The target was a YbjN domain-containing protein from Corynebacterium.

Target sequence: MATETPETTETFTPLSFERATKAFDELGWQYDANEKTQTLQTGFSGIGMQVKFLAPNVIVATTVAVDAVKADRFEKLMAWARDYNLNNAYPSVSAFQDKENDLAALGVAYTMPGYWDYTEEQFRAHLTSAIDGVVNTCLAFLETFAPDVHQQVTQAQQQA

Starting minibinder: SKFSQEELKKYLKLFGEQGVILDSVKERYERLKALVEKSDGEEVLKEASEFVNEIKKKYFKRP

Folding the sequences together gives this model.
Amino acid sequence: MATETPETTETFTPLSFERATKAFDELGWQYDANEKTQTLQTGFSGIGMQVKFLAPNVIVATTVAVDAVKADRFEKLMAWARDYNLNNAYPSVSAFQDKENDLAALGVAYTMPGYWDYTEEQFRAHLTSAIDGVVNTCLAFLETFAPDVHQQVTQAQQQA
Amino acid sequence: SKFSQEELKKYLKLFGEQGVILDSVKERYERLKALVEKSDGEEVLKEASEFVNEIKKKYFKRP
């Protein structure tokens, strides 16, 4: 019969929506929570995004649609997204066309797999890396397709 | 943390253009945007500044 060692005990727990809100609270990150949809709405560097629990996984995702990127840019955006996915391990990107509103938009997503348990430190580090990846990808998209918006977002971030 | 009427107009325009404004704050955004367009009264500027600071903290933080 094994005897427990008293020095340290790492706790591994399943992913959950409550772990995401707790991590945000502990990091001082403000957000809006919707418990019915298991979705946390927030933003970083002027990039709005969602953190969603869709059992068993935590998904960090956004869709970036700005007025400057019109629907006729869609084929160019598809090519950009294809090259992005080929040259970057994460996050995943997709091109969307909304002809009704005359927009082409970039979808950006990263899924933290929940098929195993995480310590608090592992969860926080992985979540932070996922958010970093989504932000950087969105900024790269804006720099290429809407440089004036990119400049405005960057200036607002520096003033914050 | 308190902004002039002109600064508030710029931030509120940016928030709308970026799609930062979500359903959870949309009514408050629209009301304050309309108020700031028509007034530079102390109470309007204070309330709108608090909103702008909230959105900056919520959407412009660093990961």

Every structure and every effect on binding described here was predicted by computation, not measured.

The first mutant carried F60T, in the binder's C-terminal loop. Phe60 had rested against the target's Gly46 and Ala156, with a backbone hydrogen bond to Gln157. Computed binding went down, and the starting design remained the incumbent. The mutant could not be placed on the target with confidence, but a small, polar threonine probably could not cover the surface that the ring had.

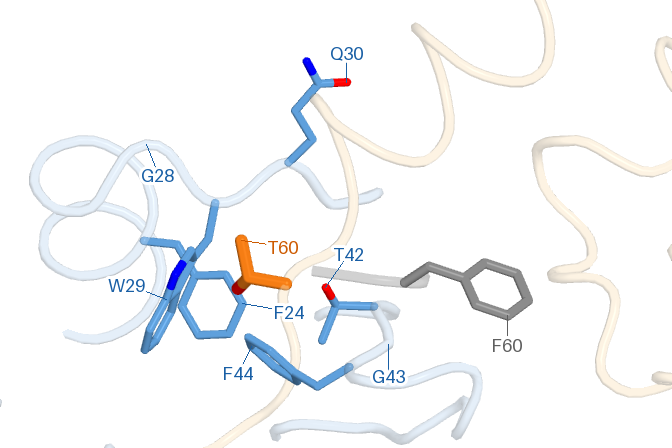
F60T, overlaid on the earlier pose near target Trp29, Gln30 and Phe44, with the old side chain gray, the new one orange and target residues blue. The close-ups each come from a single predicted structure, whose polar contacts are dashed; some don't hold up in repeat predictions, and the text doesn't count them.

Y59R changed the neighboring residue, at the end of binder helix 3. Tyr59 had lain on the target's Thr42, Gly43 and Gly48, its backbone hydrogen-bonded to Phe44 and Gly46. Predicted binding was weaker, again without a reliable pose. Glycines leave the target's backbone exposed, and a flat ring may suit that surface better than a flexible, charged chain.

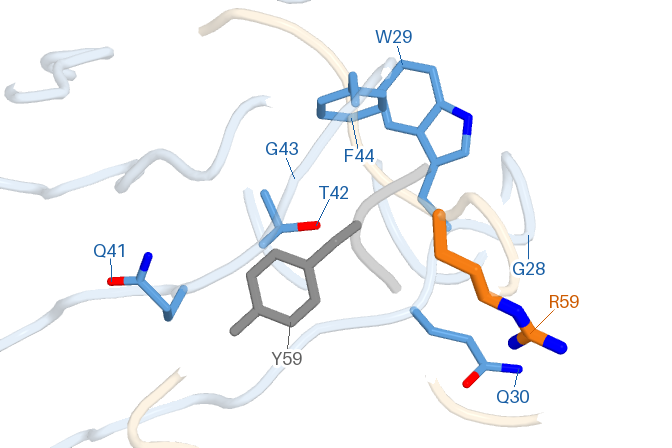
Y59R, overlaid on the earlier pose near target Thr42, Gly43 and Phe44.

The next mutant combined V20L and Y59W. Val20, in the loop after binder helix 1, had only grazed the target's Gly46, while Tyr59 covered the patch around Gly43. Computed binding went up sharply, and this became the incumbent. Leu20 reached the target's Gly46 and Ile47, and Trp59 lay on Gln30, Thr42 and Gly43. Binder Lys13 and Glu17 also engaged target Asp67, although binder Lys58 lost its salt bridge to Asp32. Better nonpolar packing may have helped, but this mutant could not separate the two changes.

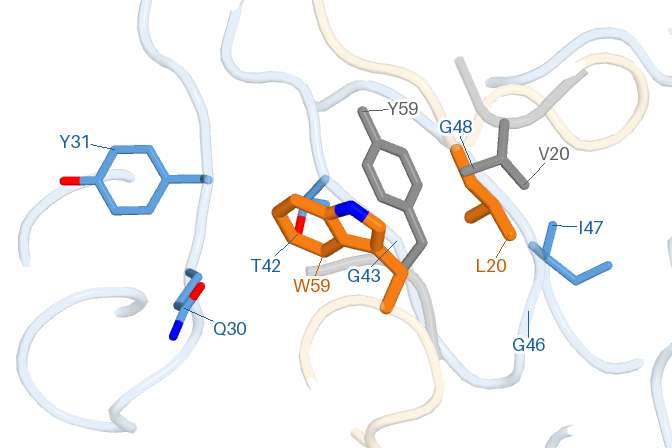
V20L and Y59W, with target Gln30, Gly43, Gly46 and Ile47.

F60H replaced a ring that now touched the target's Ser45, Gly46, Val153, Ala156 and Gln157. The change was predicted to be very harmful. His60 sat somewhere else, against target Trp29, Gln30 and Phe44, and binder Trp59 lost its backbone bond to Gly46. The more polar ring apparently failed to hold the original site, letting the binder's tail slip.

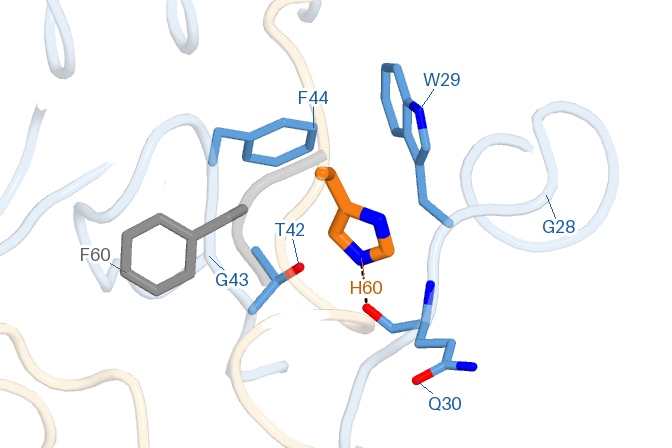
F60H, with the old binder overlaid on the new pose, near target Trp29, Gln30 and Phe44.

In binder helix 1, E17I altered a glutamate that had leaned on the target's Val66 and hydrogen-bonded to the backbone of Asp67. Predicted binding was much weaker. Ile17 still touched Val66, but its hydrocarbon side chain cannot form a hydrogen bond, and losing that link was the likely cost.

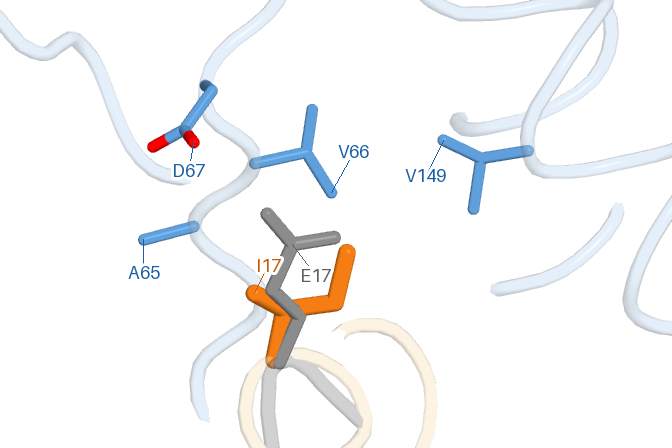
E17I, with target Val66 and Asp67.

E17Q and L20I came together. Glu17 had held the target's Val66 and Asp67, and Leu20 had covered Gly46 and Ile47. Computed binding went down. Gln17 preserved both of the glutamate's interactions, whereas Ile20 kept only Ile47. Isoleucine branches closer to the backbone and may have fitted less well, though the lost charge at binder position 17 could also have mattered.

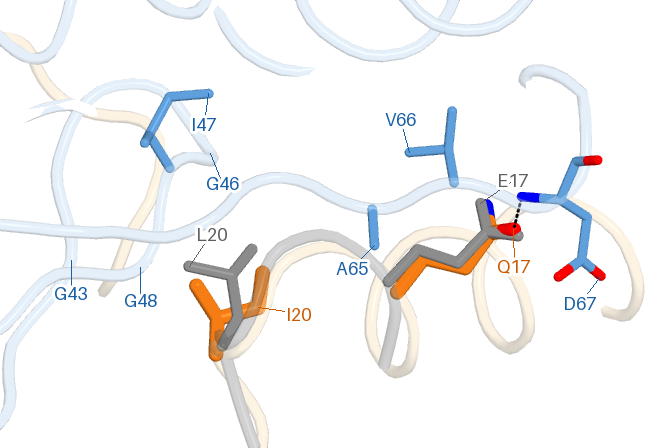
E17Q and L20I, with target Gly46, Ile47, Val66 and Asp67.

L14Q changed a leucine in binder helix 1 that had nestled against Gln152 and Val153 of a target helix. It was predicted to be strongly harmful. Gln14 gained a hydrogen bond to Gln152 but no longer touched Val153. A polar bond, which must compete with water, was probably a poor trade for that hydrophobic contact.

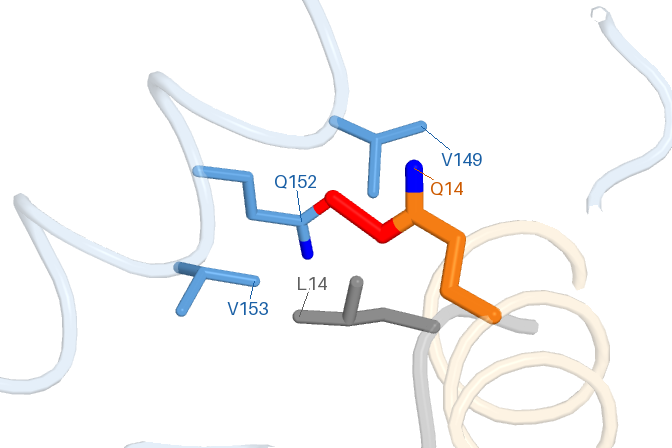
L14Q, with target Val149, Gln152 and Val153.

With F60L, the binder's Phe60 was varied again, on its site between the target's Gly46 loop and Val153 helix. Predicted binding was weaker. Leu60 stayed against Gly46, Ala156 and Gln157 but fell short of Ser45 and Val153. This suggested that the site wanted the breadth of a phenyl ring as well as a nonpolar surface.

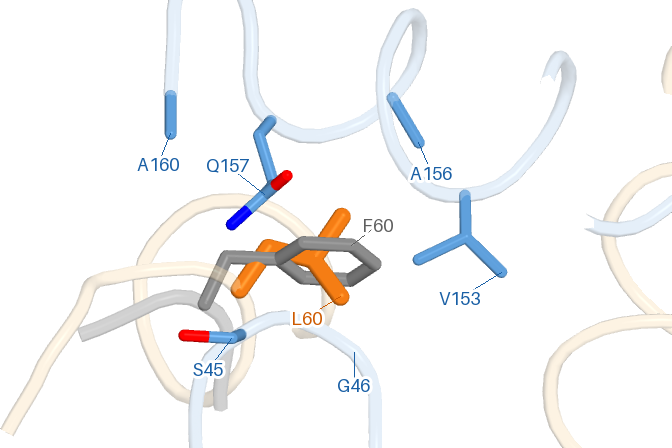
F60L, with target Gly46, Val153, Ala156 and Gln157.

Another mutant paired Q18D with K61R. Gln18, in binder helix 1, had touched the target's Val153 and formed a backbone bond with Gly48. Lys61, in the tail, had lain on target Trp29 and Phe44, with hydrogen bonds to Thr42, Gly43 and Ser45. Computed binding went down. Arg61 kept those interactions and added a bond to the Gln30 backbone, while the shorter Asp18 lost Val153. That made the aspartate the likelier cause, though neither change was tested alone.

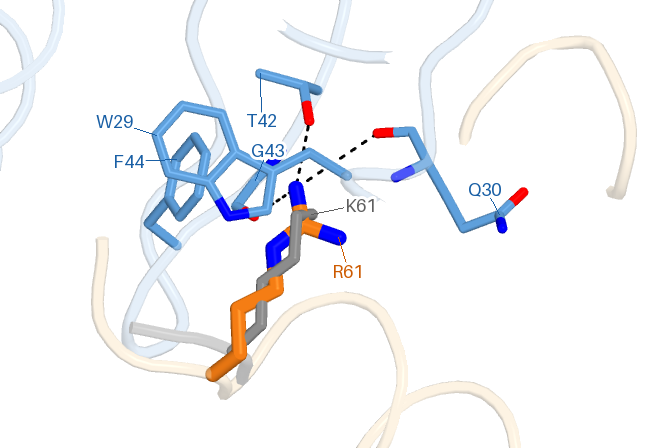
K61R, with target Trp29, Gln30, Thr42 and Phe44.

Y11R was then combined with F60H. Tyr11, in binder helix 1, had hydrogen-bonded to the target's Gln159, and Phe60 had bridged Gly46 and Val153. Predicted binding was far weaker, and no dependable pose emerged. Since F60H had been very harmful alone, the result said little about Arg11.

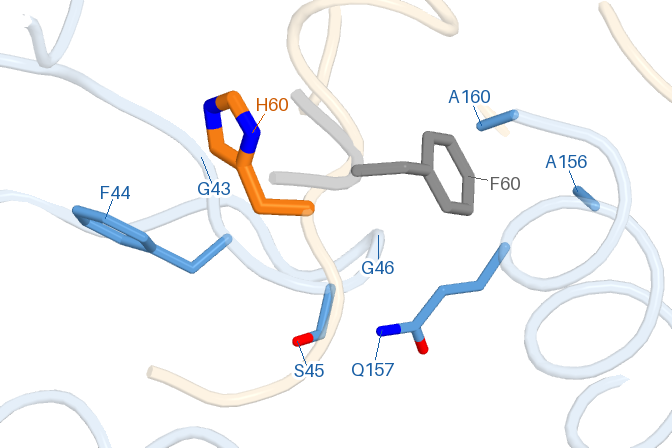
F60H, overlaid on the earlier pose near target Ser45, Gly46 and Ala156.

K58Y, in binder helix 3, replaced a lysine that had rested on the target's Gln30. Computed binding went down steeply. The mutant's placement was uncertain, and the lysine's modest contact did not explain so large an effect.

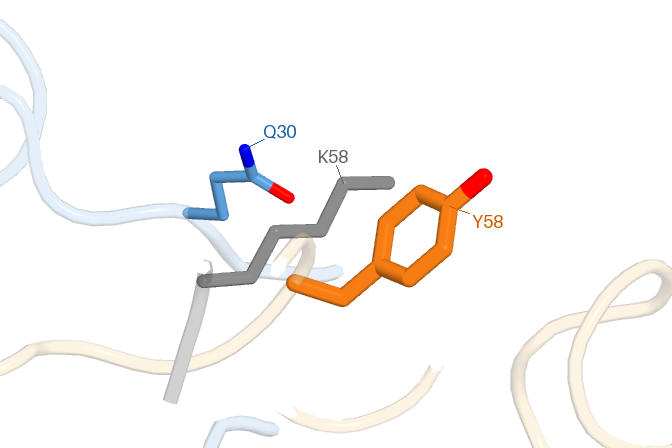
K58Y, with target Gln30.

W59V changed the binder tryptophan that had spread across the target's Gln30, Thr42 and Gly43. This was predicted to be very harmful. Val59 kept the backbone bonds to Phe44, Ser45 and Gly46, but packed against Gly43 alone. Backbone pairing seemed insufficient without a ring to cover the adjoining surface.

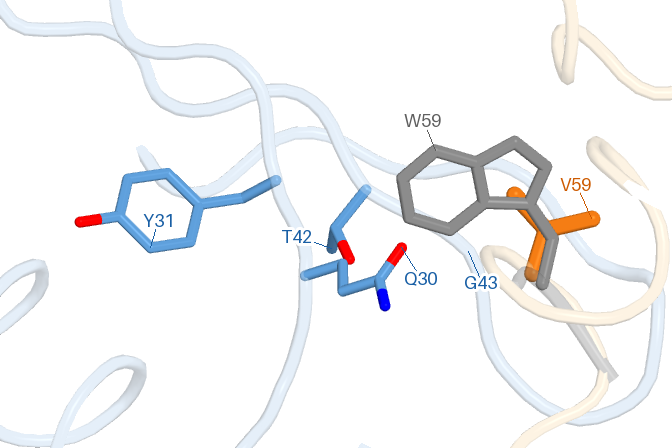
W59V, with target Gln30, Thr42 and Gly43.

L14W and K58S altered separate binder helices, where Leu14 had met the target's Gln152 and Val153 and Lys58 had met Gln30. Predicted binding was much weaker, with no trustworthy pose. Tryptophan may have been too bulky for the leucine's site, or serine too short to stand in for lysine; their effects could not be separated.

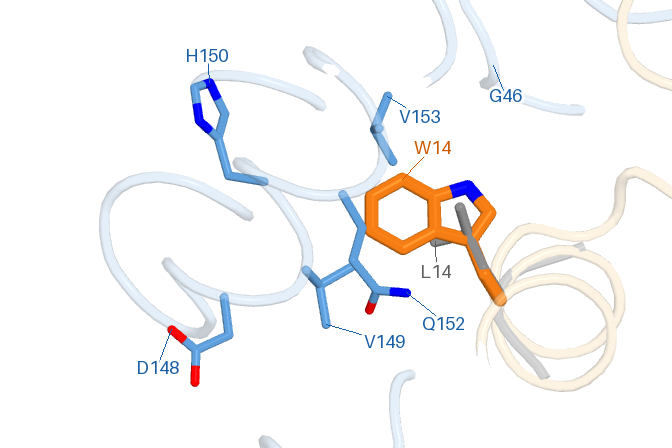
L14W, overlaid on the earlier pose near target Val149, Gln152 and Val153.

L20I returned alongside F60A. Binder Leu20 and Phe60 had both touched the target's Gly46, with the leucine also on Ile47 and the ring extending to the Val153 helix. Computed binding went down sharply. Both new side chains merely brushed the target. Removing the ring probably left a gap, consistent with the other changes at position 60, although Ile20 may have contributed.

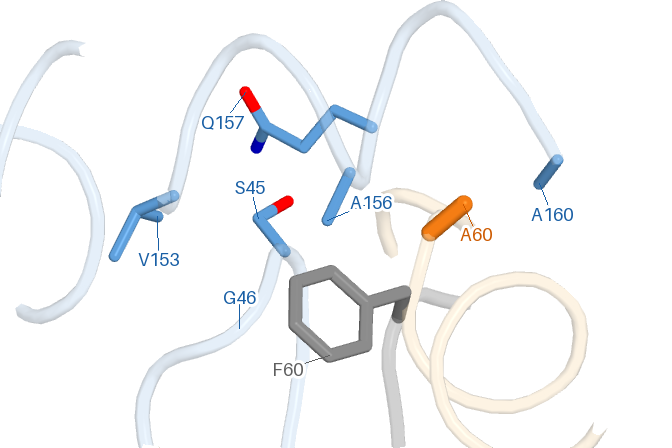
F60A, with target Gly46, Val153, Ala156 and Gln157.

K56L changed a lysine in binder helix 3 that had touched the target's Ala156, Gln159 and Ala160 and hydrogen-bonded to Gln159. Predicted binding was stronger, and the mutant became the incumbent. Leu56 packed only against Ala156. Elsewhere, binder Gln18 gained a bond to the Gly46 backbone, as it had in several unsuccessful mutants, and Leu20 lost Ile47. The contacts did not clearly explain the gain, but leucine may suit an alanine-rich surface better than a charged side chain does.

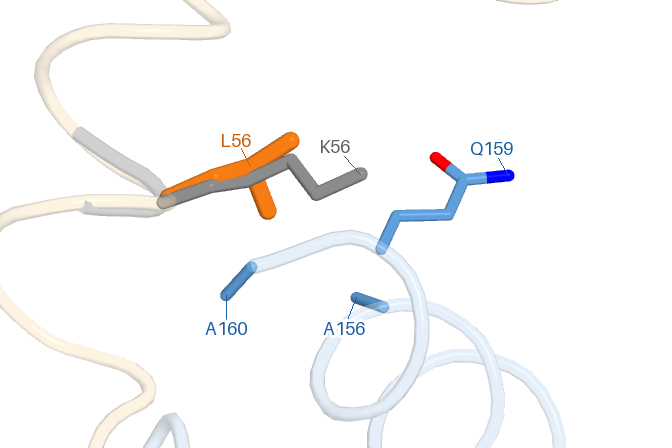
K56L, with target Ala156, Gln159 and Ala160.

W59Y restored the binder's original residue where tryptophan had covered the target's Gln30, Thr42 and Gly43. The change was predicted to be helpful and was carried forward. Tyr59 kept Gln30, Gly43 and the backbone bonds to Ser45 and Gly46. Meanwhile, binder Leu22 gained target Tyr31 and Thr42, and binder Asp23 formed a backbone bond to Asp32. The smaller ring may have let that loop settle closer. In hindsight, V20L probably drove the earlier paired gain, though it was never tested alone.

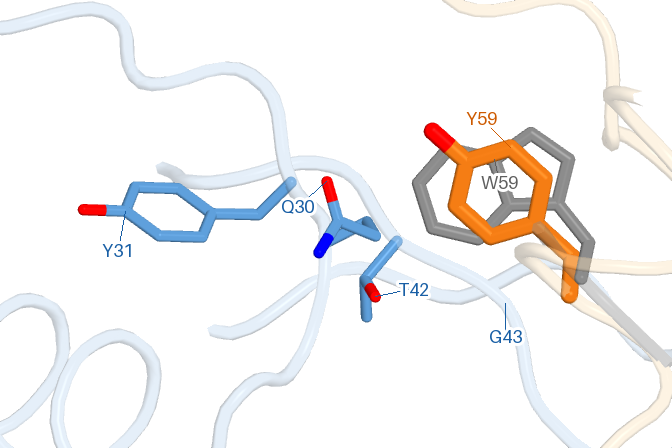
W59Y, with target Gln30, Tyr31, Thr42 and Gly43.

L20H and S24K both fell in that binder loop. Leu20 had lain on the target's Gly46 and Ile47, and Ser24 had hydrogen-bonded to Asp32 through backbone and side chain. Computed binding went down a long way. The binder shifted: His20 moved to target Gly48, Lys24 scarcely reached Asp32, and binder Lys13 and Glu17 lost contacts with Asp67 and Val66. A regained salt bridge from binder Lys58 to Asp32 did not compensate. Either change could have unseated the loop.

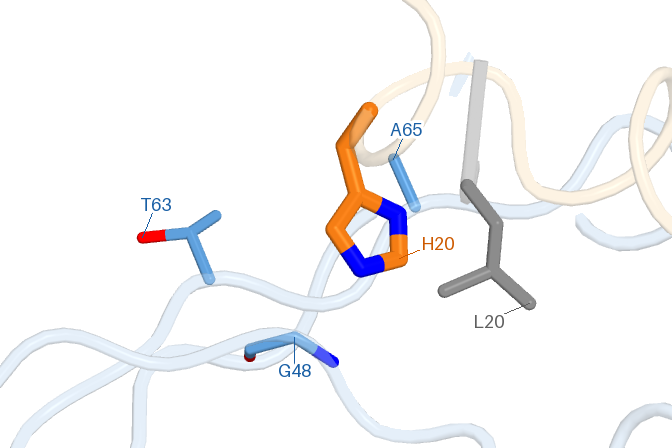
L20H, with the old binder overlaid on the new pose, near target Gly48, Thr63 and Ala65.

The best design overall was the one produced by W59Y. It differed from the start only by V20L and K56L, yet its predicted binding was far stronger and its interface was modelled with confidence.

Final sequence: SKFSQEELKKYLKLFGEQGLILDSVKERYERLKALVEKSDGEEVLKEASEFVNEILKKYFKRP

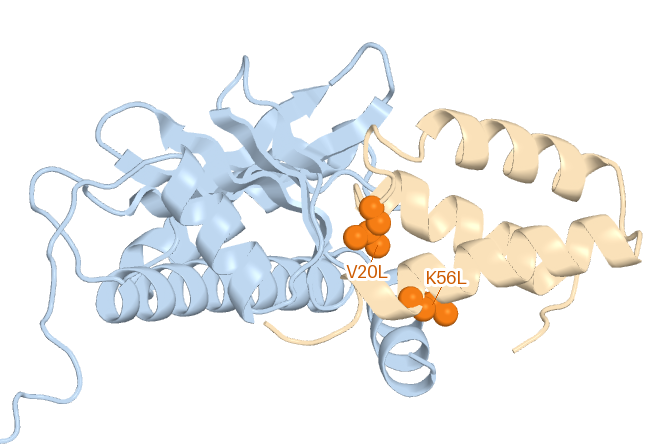
The whole final complex, with the target pale blue, the binder pale orange and side chains that differ from the start as orange spheres.

The predictions favored a binder that gripped the target's Gly43 to Gly48 stretch and the helix bearing Val153. Binder position 59 needed an aromatic ring, preferably tyrosine, with its backbone paired to target Ser45 and Gly46. Position 60 wanted phenylalanine, bridging Gly46 and the helix. Leucine was favored at binder position 14 against Val153, at 56 near Ala156 and Ala160, and probably at 20 against Ile47. Among the binder's polar residues, Glu17 supplied a seemingly important bond to the target's Asp67 backbone and Lys58 was best left alone, while the case for Gln18 and Ser24 rested only on paired changes.

The changes to avoid were smaller or more polar residues at position 60, nonaromatic ones at 59, and any that traded a snug nonpolar contact for a hydrogen bond, as glutamine did at 14.